An aspartate on one of the target's helices is the most distinctive residue of this site, because the binder's CDR2 loop gathers around it and hydrogen-bonds to it through both backbone and side chain. The target is acylphosphatase from Azovibrio restrictus, and the binder is a nanobody. Nobody has measured binding here: the structures and outcomes alike are computed.

Target sequence: MKSETMHLLISGLVQGVGYRASLQREATARHIEGWVRNLASGQVEALVCGTPFAIDSLLDWARQGPPGARVDEIGCEPSSASVPPGYGFQVHPSP

Starting nanobody: QVQLQESGGGLVQAGGSLRLTCALSERTFFNYVLGWFRQPPGKEREFVASLAPTGYLAHYTDSVKGRFTISRDNAENTLYLQMNSLKTEDTAVYYCAAVRLSRPFIEETIDYWGQGTQVTVSS

Structure prediction before any mutation:
Amino acid sequence: MKSETMHLLISGLVQGVGYRASLQREATARHIEGWVRNLASGQVEALVCGTPFAIDSLLDWARQGPPGARVDEIGCEPSSASVPPGYGFQVHPSP
Amino acid sequence: QVQLQESGGGLVQAGGSLRLTCALSERTFFNYVLGWFRQPPGKEREFVASLAPTGYLAHYTDSVKGRFTISRDNAENTLYLQMNSLKTEDTAVYYCAAVRLSRPFIEETIDYWGQGTQVTVSS
């Protein structure tokens, strides 16, 4: 079972609604490592590393997000970035 | 923009197999859920199968589970529907479809449709 890394860019009403904390919880439950952060644009950005099945499953959740979120778009692309093994899934500060 | 073109339809006897192919104009699938709908004669178009962006998580309507397999080939930029153990009730026009990730895979939200390919299953 081979891990992949995807870069996500999530647009909509996705800040101030608990999206990052919820994504951290959902990613952790799926054994996905990486990070999530808010951008000044209002988007949520994430790096997710895990099995293709786990990532697809996370994306099924991500289109809805937590109560109060409205997800308008999800950009998804393969990434060569990585996190160290055992990093878990972390909420990062805004850049 | 994504353009979709189906092929592989035809006439087949019940119990037979057929593989549908959907050629995509763009190589980047990762922003879309891809899948298949079908329209039986005299009925509304209905969901058949969908495939999530990495090509691993698939969903199927109950009536085709265990008989149909959705898959993709990145090198050929194609989506497939392998249809085994075909039944006369599988007779329909089959449509390839794509929707952006933020939306459910239902007829009302589909961003791109193919033109359809006829599958006819005879008894």

Numbering runs sequentially along each chain, with no antibody scheme. That aspartate is the target's D56. Beside its helix lie the target's strands, where CDR1 meets M6, C76 and P78, and CDR3 runs along V71 to I74. Every mutation is in the binder and is made on the reference, meaning the best design so far.

## Trial 1: P53L

For P53L, the predicted verdict is a much poorer binder. P53 in CDR2 rests against the target's L59, and with leucine there the complex cannot be placed reliably. Leucine is hydrophobic too, but it probably lacks the compact shape and backbone restraint this loop needs.

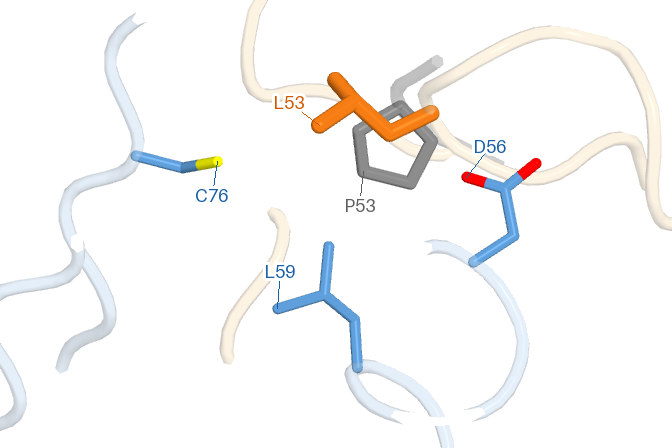
P53L near the target's D56, L59 and C76, with the old side chain gray, the new one orange and target residues blue. These views use one predicted model apiece and draw its polar contacts as dashes; only those that persist from model to model count as bonds in the text.

## Trial 2: S102H

Against the target, S102H gives a predicted loss in affinity. S102 in CDR3 lies along the target's V71, D72 and E73 and hydrogen-bonds to the D72 backbone. Histidine keeps a hydrogen bond there but loses V71, suggesting that the ring is too bulky to sit as closely.

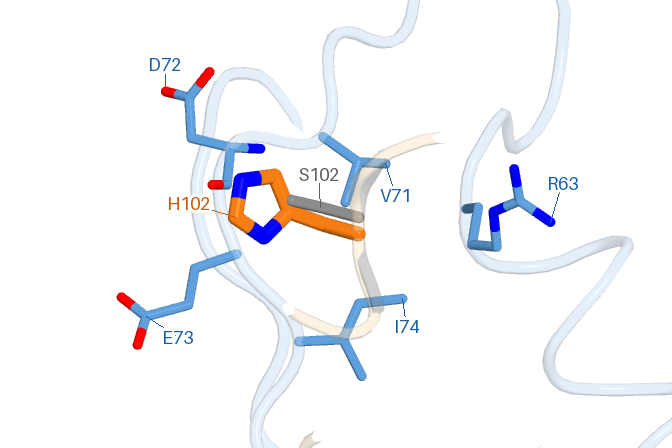
S102H beside the target's R63 and V71 to I74.

## Trial 3: F30W

Relative to the reference, F30W is predicted to strengthen the association. In CDR1, phenylalanine touches the target's M6, C76 and P78, while tryptophan keeps M6 and P78. The larger ring may cover this nonpolar patch better, and the backbone of the binder's G55 also gains a hydrogen bond to the target's D56. W30 is carried forward.

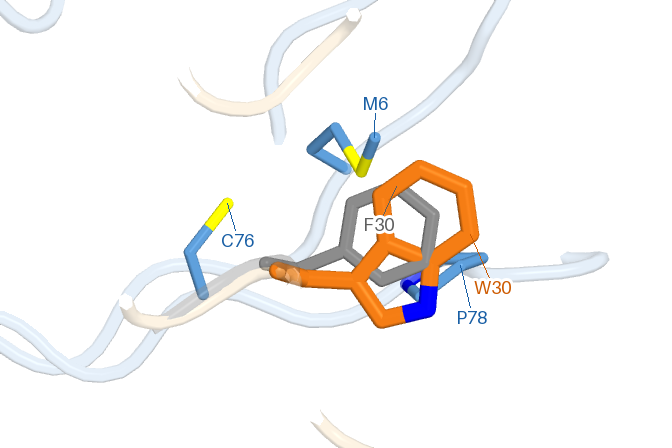
F30W with the target's M6, C76 and P78.

## Trial 4: V33I

With V33I, modelled binding suffers. V33 in CDR1 has no consistent contact with the target. Isoleucine reaches the target's R63, but the binder's S102 loses its contact with V71, so the extra carbon may be nudging CDR3 out of place.

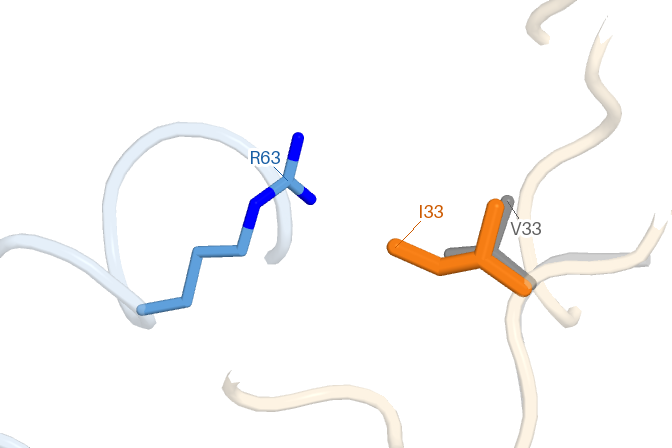
V33I next to the target's R63.

## Trial 5: P104E

The P104E variant outperforms the reference in predicted binding. Both proline and glutamate at this CDR3 position only graze the target's R63, so the contacts don't explain the gain. A negative charge near arginine could help, as could a freer backbone. E104 joins the reference.

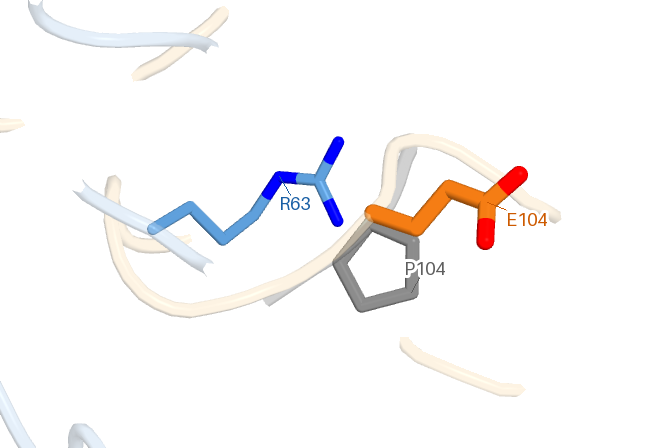
P104E near the target's R63.

## Trial 6: T28R

For T28R, the computed verdict is a roughly equivalent binder. Neither threonine nor arginine at this CDR1 position makes a lasting target contact, as expected of a side chain facing solvent. The reference keeps T28.

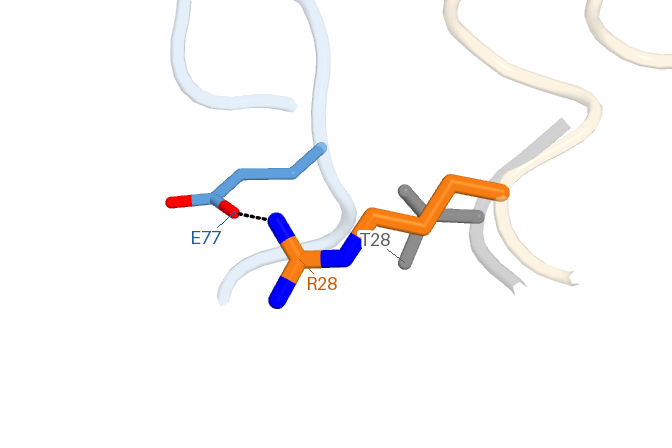
T28R with the target's E77.

## Trial 7: T54S, Y56H, S102L, R103G

Together, T54S, Y56H, S102L and R103G give a large predicted loss in affinity. In the reference, T54 and Y56 grip the target's helix around P52 and D56, S102 follows the strand at D72, and R103 brushes R63. The variant has no dependable pose. With CDR2 and CDR3 both altered, this trial cannot single out a cause.

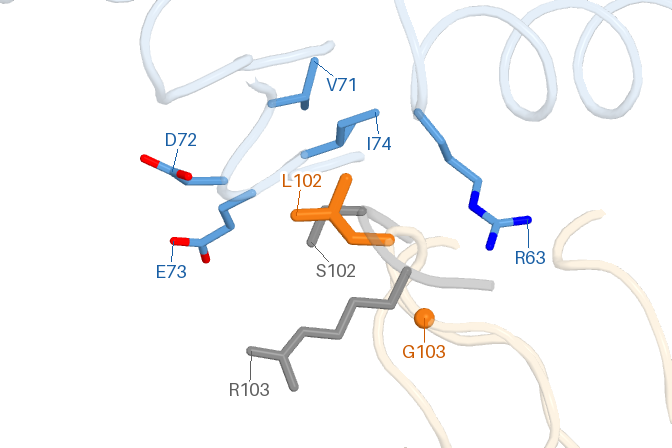
S102L and R103G beside the target's R63 and V71 to I74.

## Trial 8: N31K, P53I, R100L, R103L

Relative to the reference, the set N31K, P53I, R100L and R103L greatly weakens the modelled association. It replaces N31, which hydrogen-bonds to the target's C76 backbone, P53, which touches L59, and R100, which forms a salt bridge with E73, along with the peripheral R103. No clear binding mode emerges. Leucine cannot make that salt bridge, but any of the mutations could contribute.

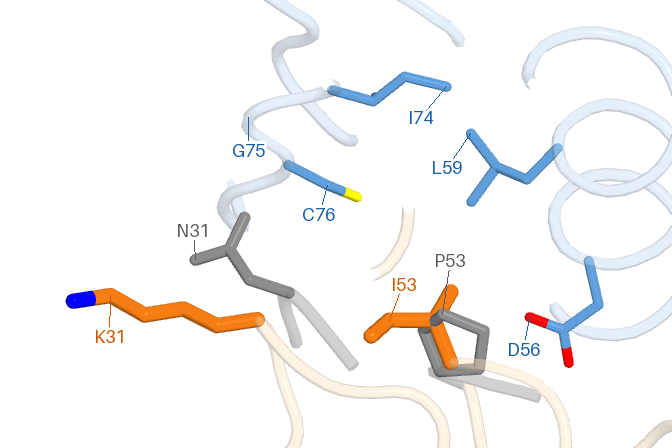
P53I and N31K near the target's D56, L59 and I74 to C76.

## Trial 9: L57I

With L57I, predicted binding declines. L57 in CDR2 sits against the target's F53 and D56, and its backbone hydrogen-bonds to D56. Isoleucine keeps the packing and adds the target's S57, but the hydrogen bond goes. Branching next to the backbone may shift the loop enough to break it.

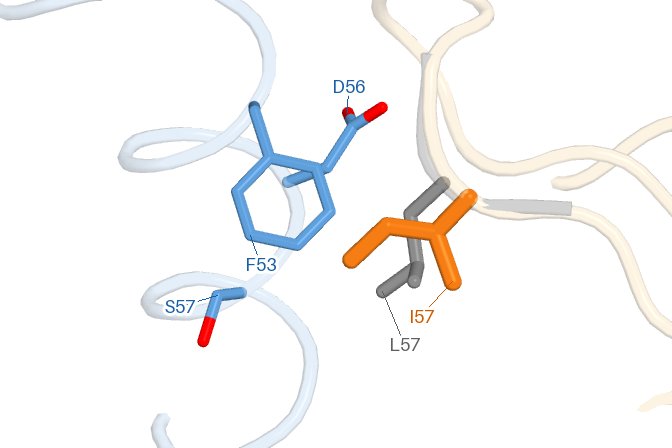
L57I against the target's F53, D56 and S57.

## Trial 10: N31S, A52G, S102G, E104P

The variant with N31S, A52G, S102G and E104P falls far short of the reference in computed binding. S31 preserves the hydrogen bond to the target's C76 backbone, but G52 only skims D56, and G102 gives up serine's packing and its bond to D72. E104P also undoes an earlier gain.

New contacts appear, from the binder's L57, H59 and L101 to the target's S57, D60 and R63 respectively, yet they don't compensate. The glycines may leave the loops too loose, though their effect isn't isolated.

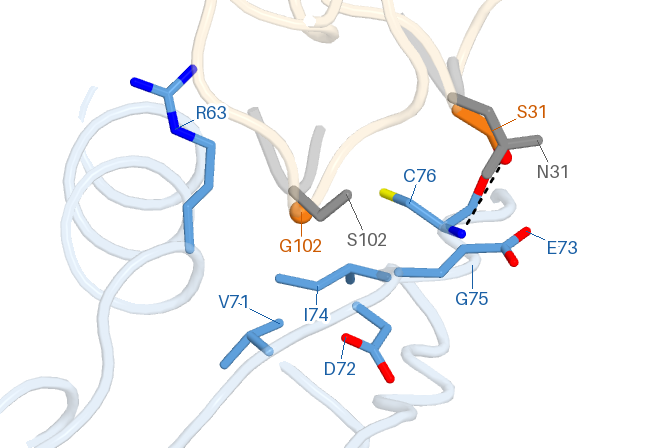
S102G and N31S along the target's R63 and V71 to C76.

## Trial 11: L101F

For L101F, the predicted verdict is a badly impaired binder. L101 in CDR3 tucks against the target's L59 and I74, between helix and strand. The phenylalanine variant finds no convincing placement, perhaps because a rigid ring cannot fit where leucine does.

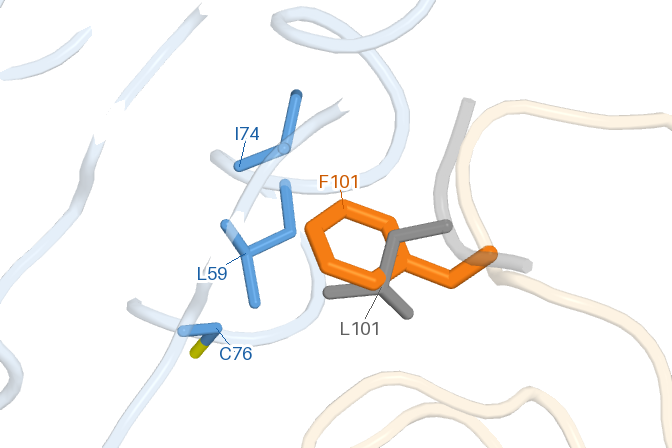
L101F with the target's L59, I74 and C76.

## Trial 12: N31V, T54S, Y56L, R103Y

Combining N31V, T54S, Y56L and R103Y brings a steep drop in predicted affinity. Valine cannot offer the side-chain hydrogen bonding of N31, which meets the target's C76. The CDR2 mutations trim side chains that cover the target's P52, F53 and I55, while R103 had little contact to lose. The pose becomes uncertain, and the blame cannot be divided.

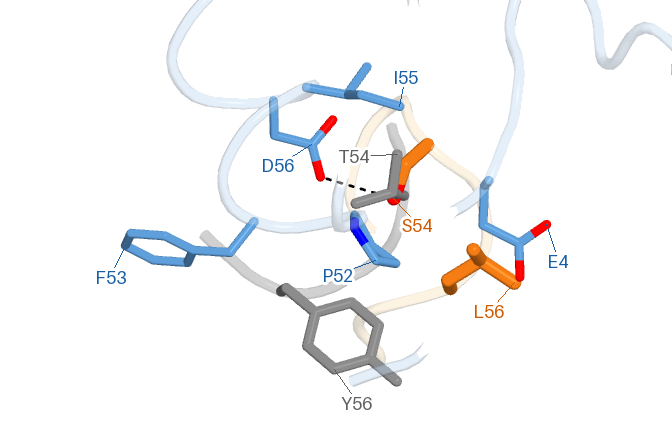
T54S and Y56L near the target's E4, P52, F53, I55 and D56.

## Trial 13: T54S

Relative to the reference, T54S alone sharply weakens the predicted association. Serine still touches the target's P52 and hydrogen-bonds to D56, but it loses the packing on I55 and D56 and the bond to the P52 backbone. Threonine's methyl group seems both to fill space and to aim the hydroxyl. This mutation could by itself account for trials 7 and 12, although that doesn't clear its companions.

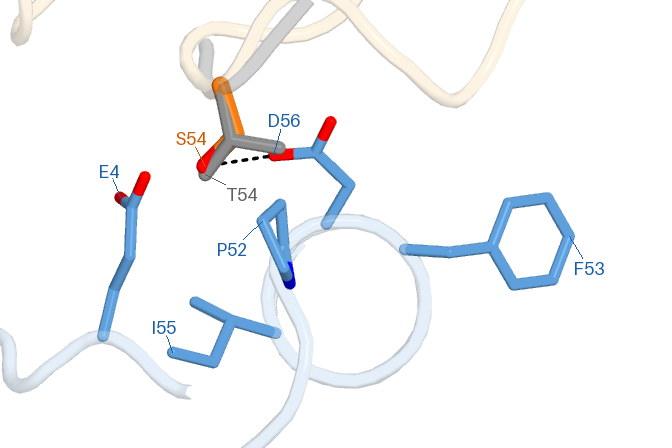
T54S with the target's E4, P52, F53, I55 and D56.

## Trial 14: W30R

With W30R, modelled binding suffers heavily. Tryptophan lies on the target's M6 and P78, whereas arginine holds only P78. A flexible, charged side chain seems a poor substitute for an aromatic face on this patch, even with acidic residues nearby.

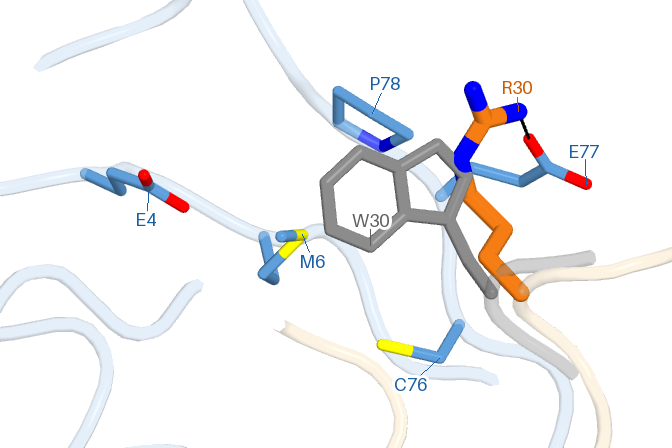
W30R among the target's E4, M6, C76, E77 and P78.

## Trial 15: W30R, A52S, S102G, I106R

The variant carrying W30R, A52S, S102G and I106R greatly underperforms the reference in predicted binding. The mutations replace W30 on the target's M6 and P78, A52 on D56 and S102 on the strand around D72, plus I106, which has no regular contact. The complex cannot be modelled with confidence. W30R is costly alone, so this says little about the others.

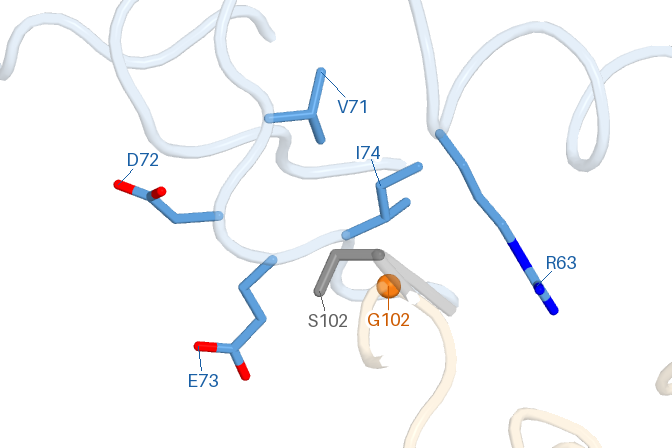
S102G beside the target's R63 and V71 to I74.

## Trial 16: L101E

For L101E, the computed verdict is a far weaker binder. Leucine's contacts with the target's L59 and I74 give way to an unresolved pose. A carboxylate is presumably costly to bury between nonpolar side chains. Taken with L101F, this suggests that both shape and hydrophobicity matter here.

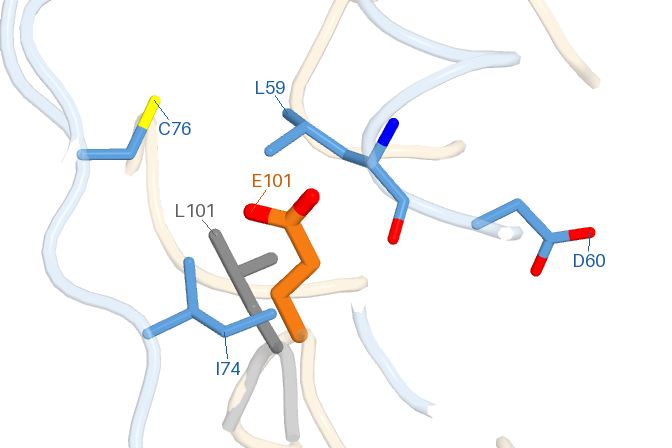
L101E, laid onto the earlier design's pose, with the target's L59, D60, I74 and C76.

## Trial 17: T28R, V33I, A52G, S102A

Together, T28R, V33I, A52G and S102A give a predicted gain in affinity. R28 stays clear of the target, I33 just brushes R63, and G52 eases away from D56. A102 keeps the contact with E73 but drops serine's contacts with V71 and D72. Elsewhere, the binder's W30 gains packing on the target's E77 and a hydrogen bond to the C76 backbone, and its L57 reaches the target's S57.

Alone, T28R is about neutral and V33I is harmful, so context evidently matters. The smaller residues at 52 and 102 may let the loops settle differently, but no single mutation can take the credit. All four are carried forward.

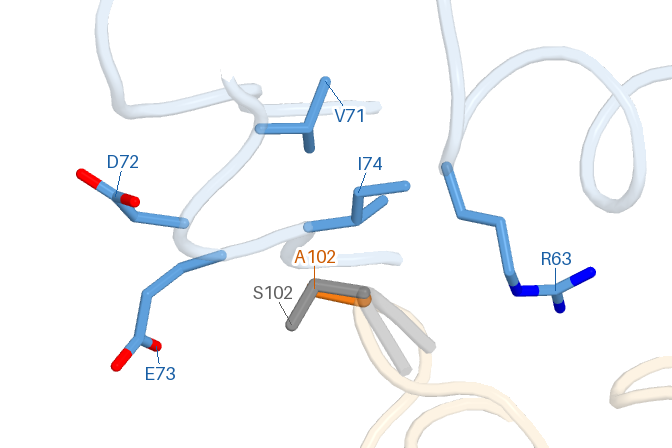
S102A beside the target's R63 and V71 to I74.

## Trial 18: L57F

Relative to the reference, L57F is predicted to weaken the association greatly. Phenylalanine keeps leucine's contacts with the target's F53, D56 and S57, including the backbone hydrogen bond, and adds D60. The binder's G55 also picks up a backbone bond to D56. These contacts don't explain the loss, though a ring pressed toward the acidic D60 may fit poorly.

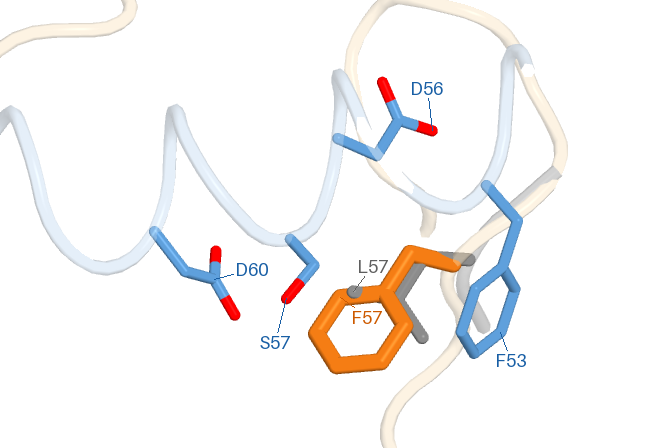
L57F against the target's F53, D56, S57 and D60.

## What this target wants

The best design is the one from trial 17, carrying T28R, F30W, V33I, A52G, S102A and P104E. It is predicted to bind far better than the starting nanobody, with a confidently modelled interface.

Final nanobody: QVQLQESGGGLVQAGGSLRLTCALSERRFWNYILGWFRQPPGKEREFVASLGPTGYLAHYTDSVKGRFTISRDNAENTLYLQMNSLKTEDTAVYYCAAVRLAREFIEETIDYWGQGTQVTVSS

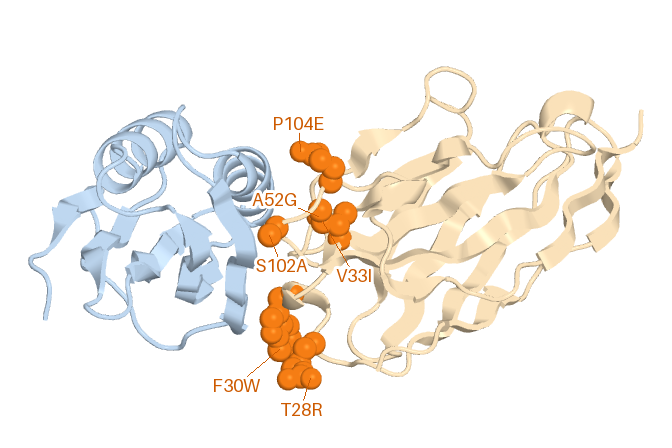
The final complex, with the target pale blue, the binder pale orange and side chains that differ from the start as orange spheres.

On the target's helix, the predictions favor a precisely fitted CDR2: proline at 53 against L59, threonine at 54 bonding to P52 and D56, and leucine at 57 against F53 and D56. The binder's Y56 also covers the target's P52 and F53, though it is never mutated alone.

On the strands, they favor tryptophan at binder position 30 over M6 and C76 to P78, leucine at 101 against I74, and a small residue at 102 beside E73. Glutamate is preferred to proline at 104, and in the final model it hydrogen-bonds to the target's Q64. Other polar links, not tested individually, run from the binder's R100 to E73, H59 to D60, and R103 to R63 and D72.

The predictions argue against charge at binder positions 30 and 101, aromatic rings at 57, 101 and 102, and losing the proline at 53. Even conservative swaps such as T54S and L57I carry a predicted cost, so preserving the close fit around the target's D56 looks more valuable than simply adding contacts.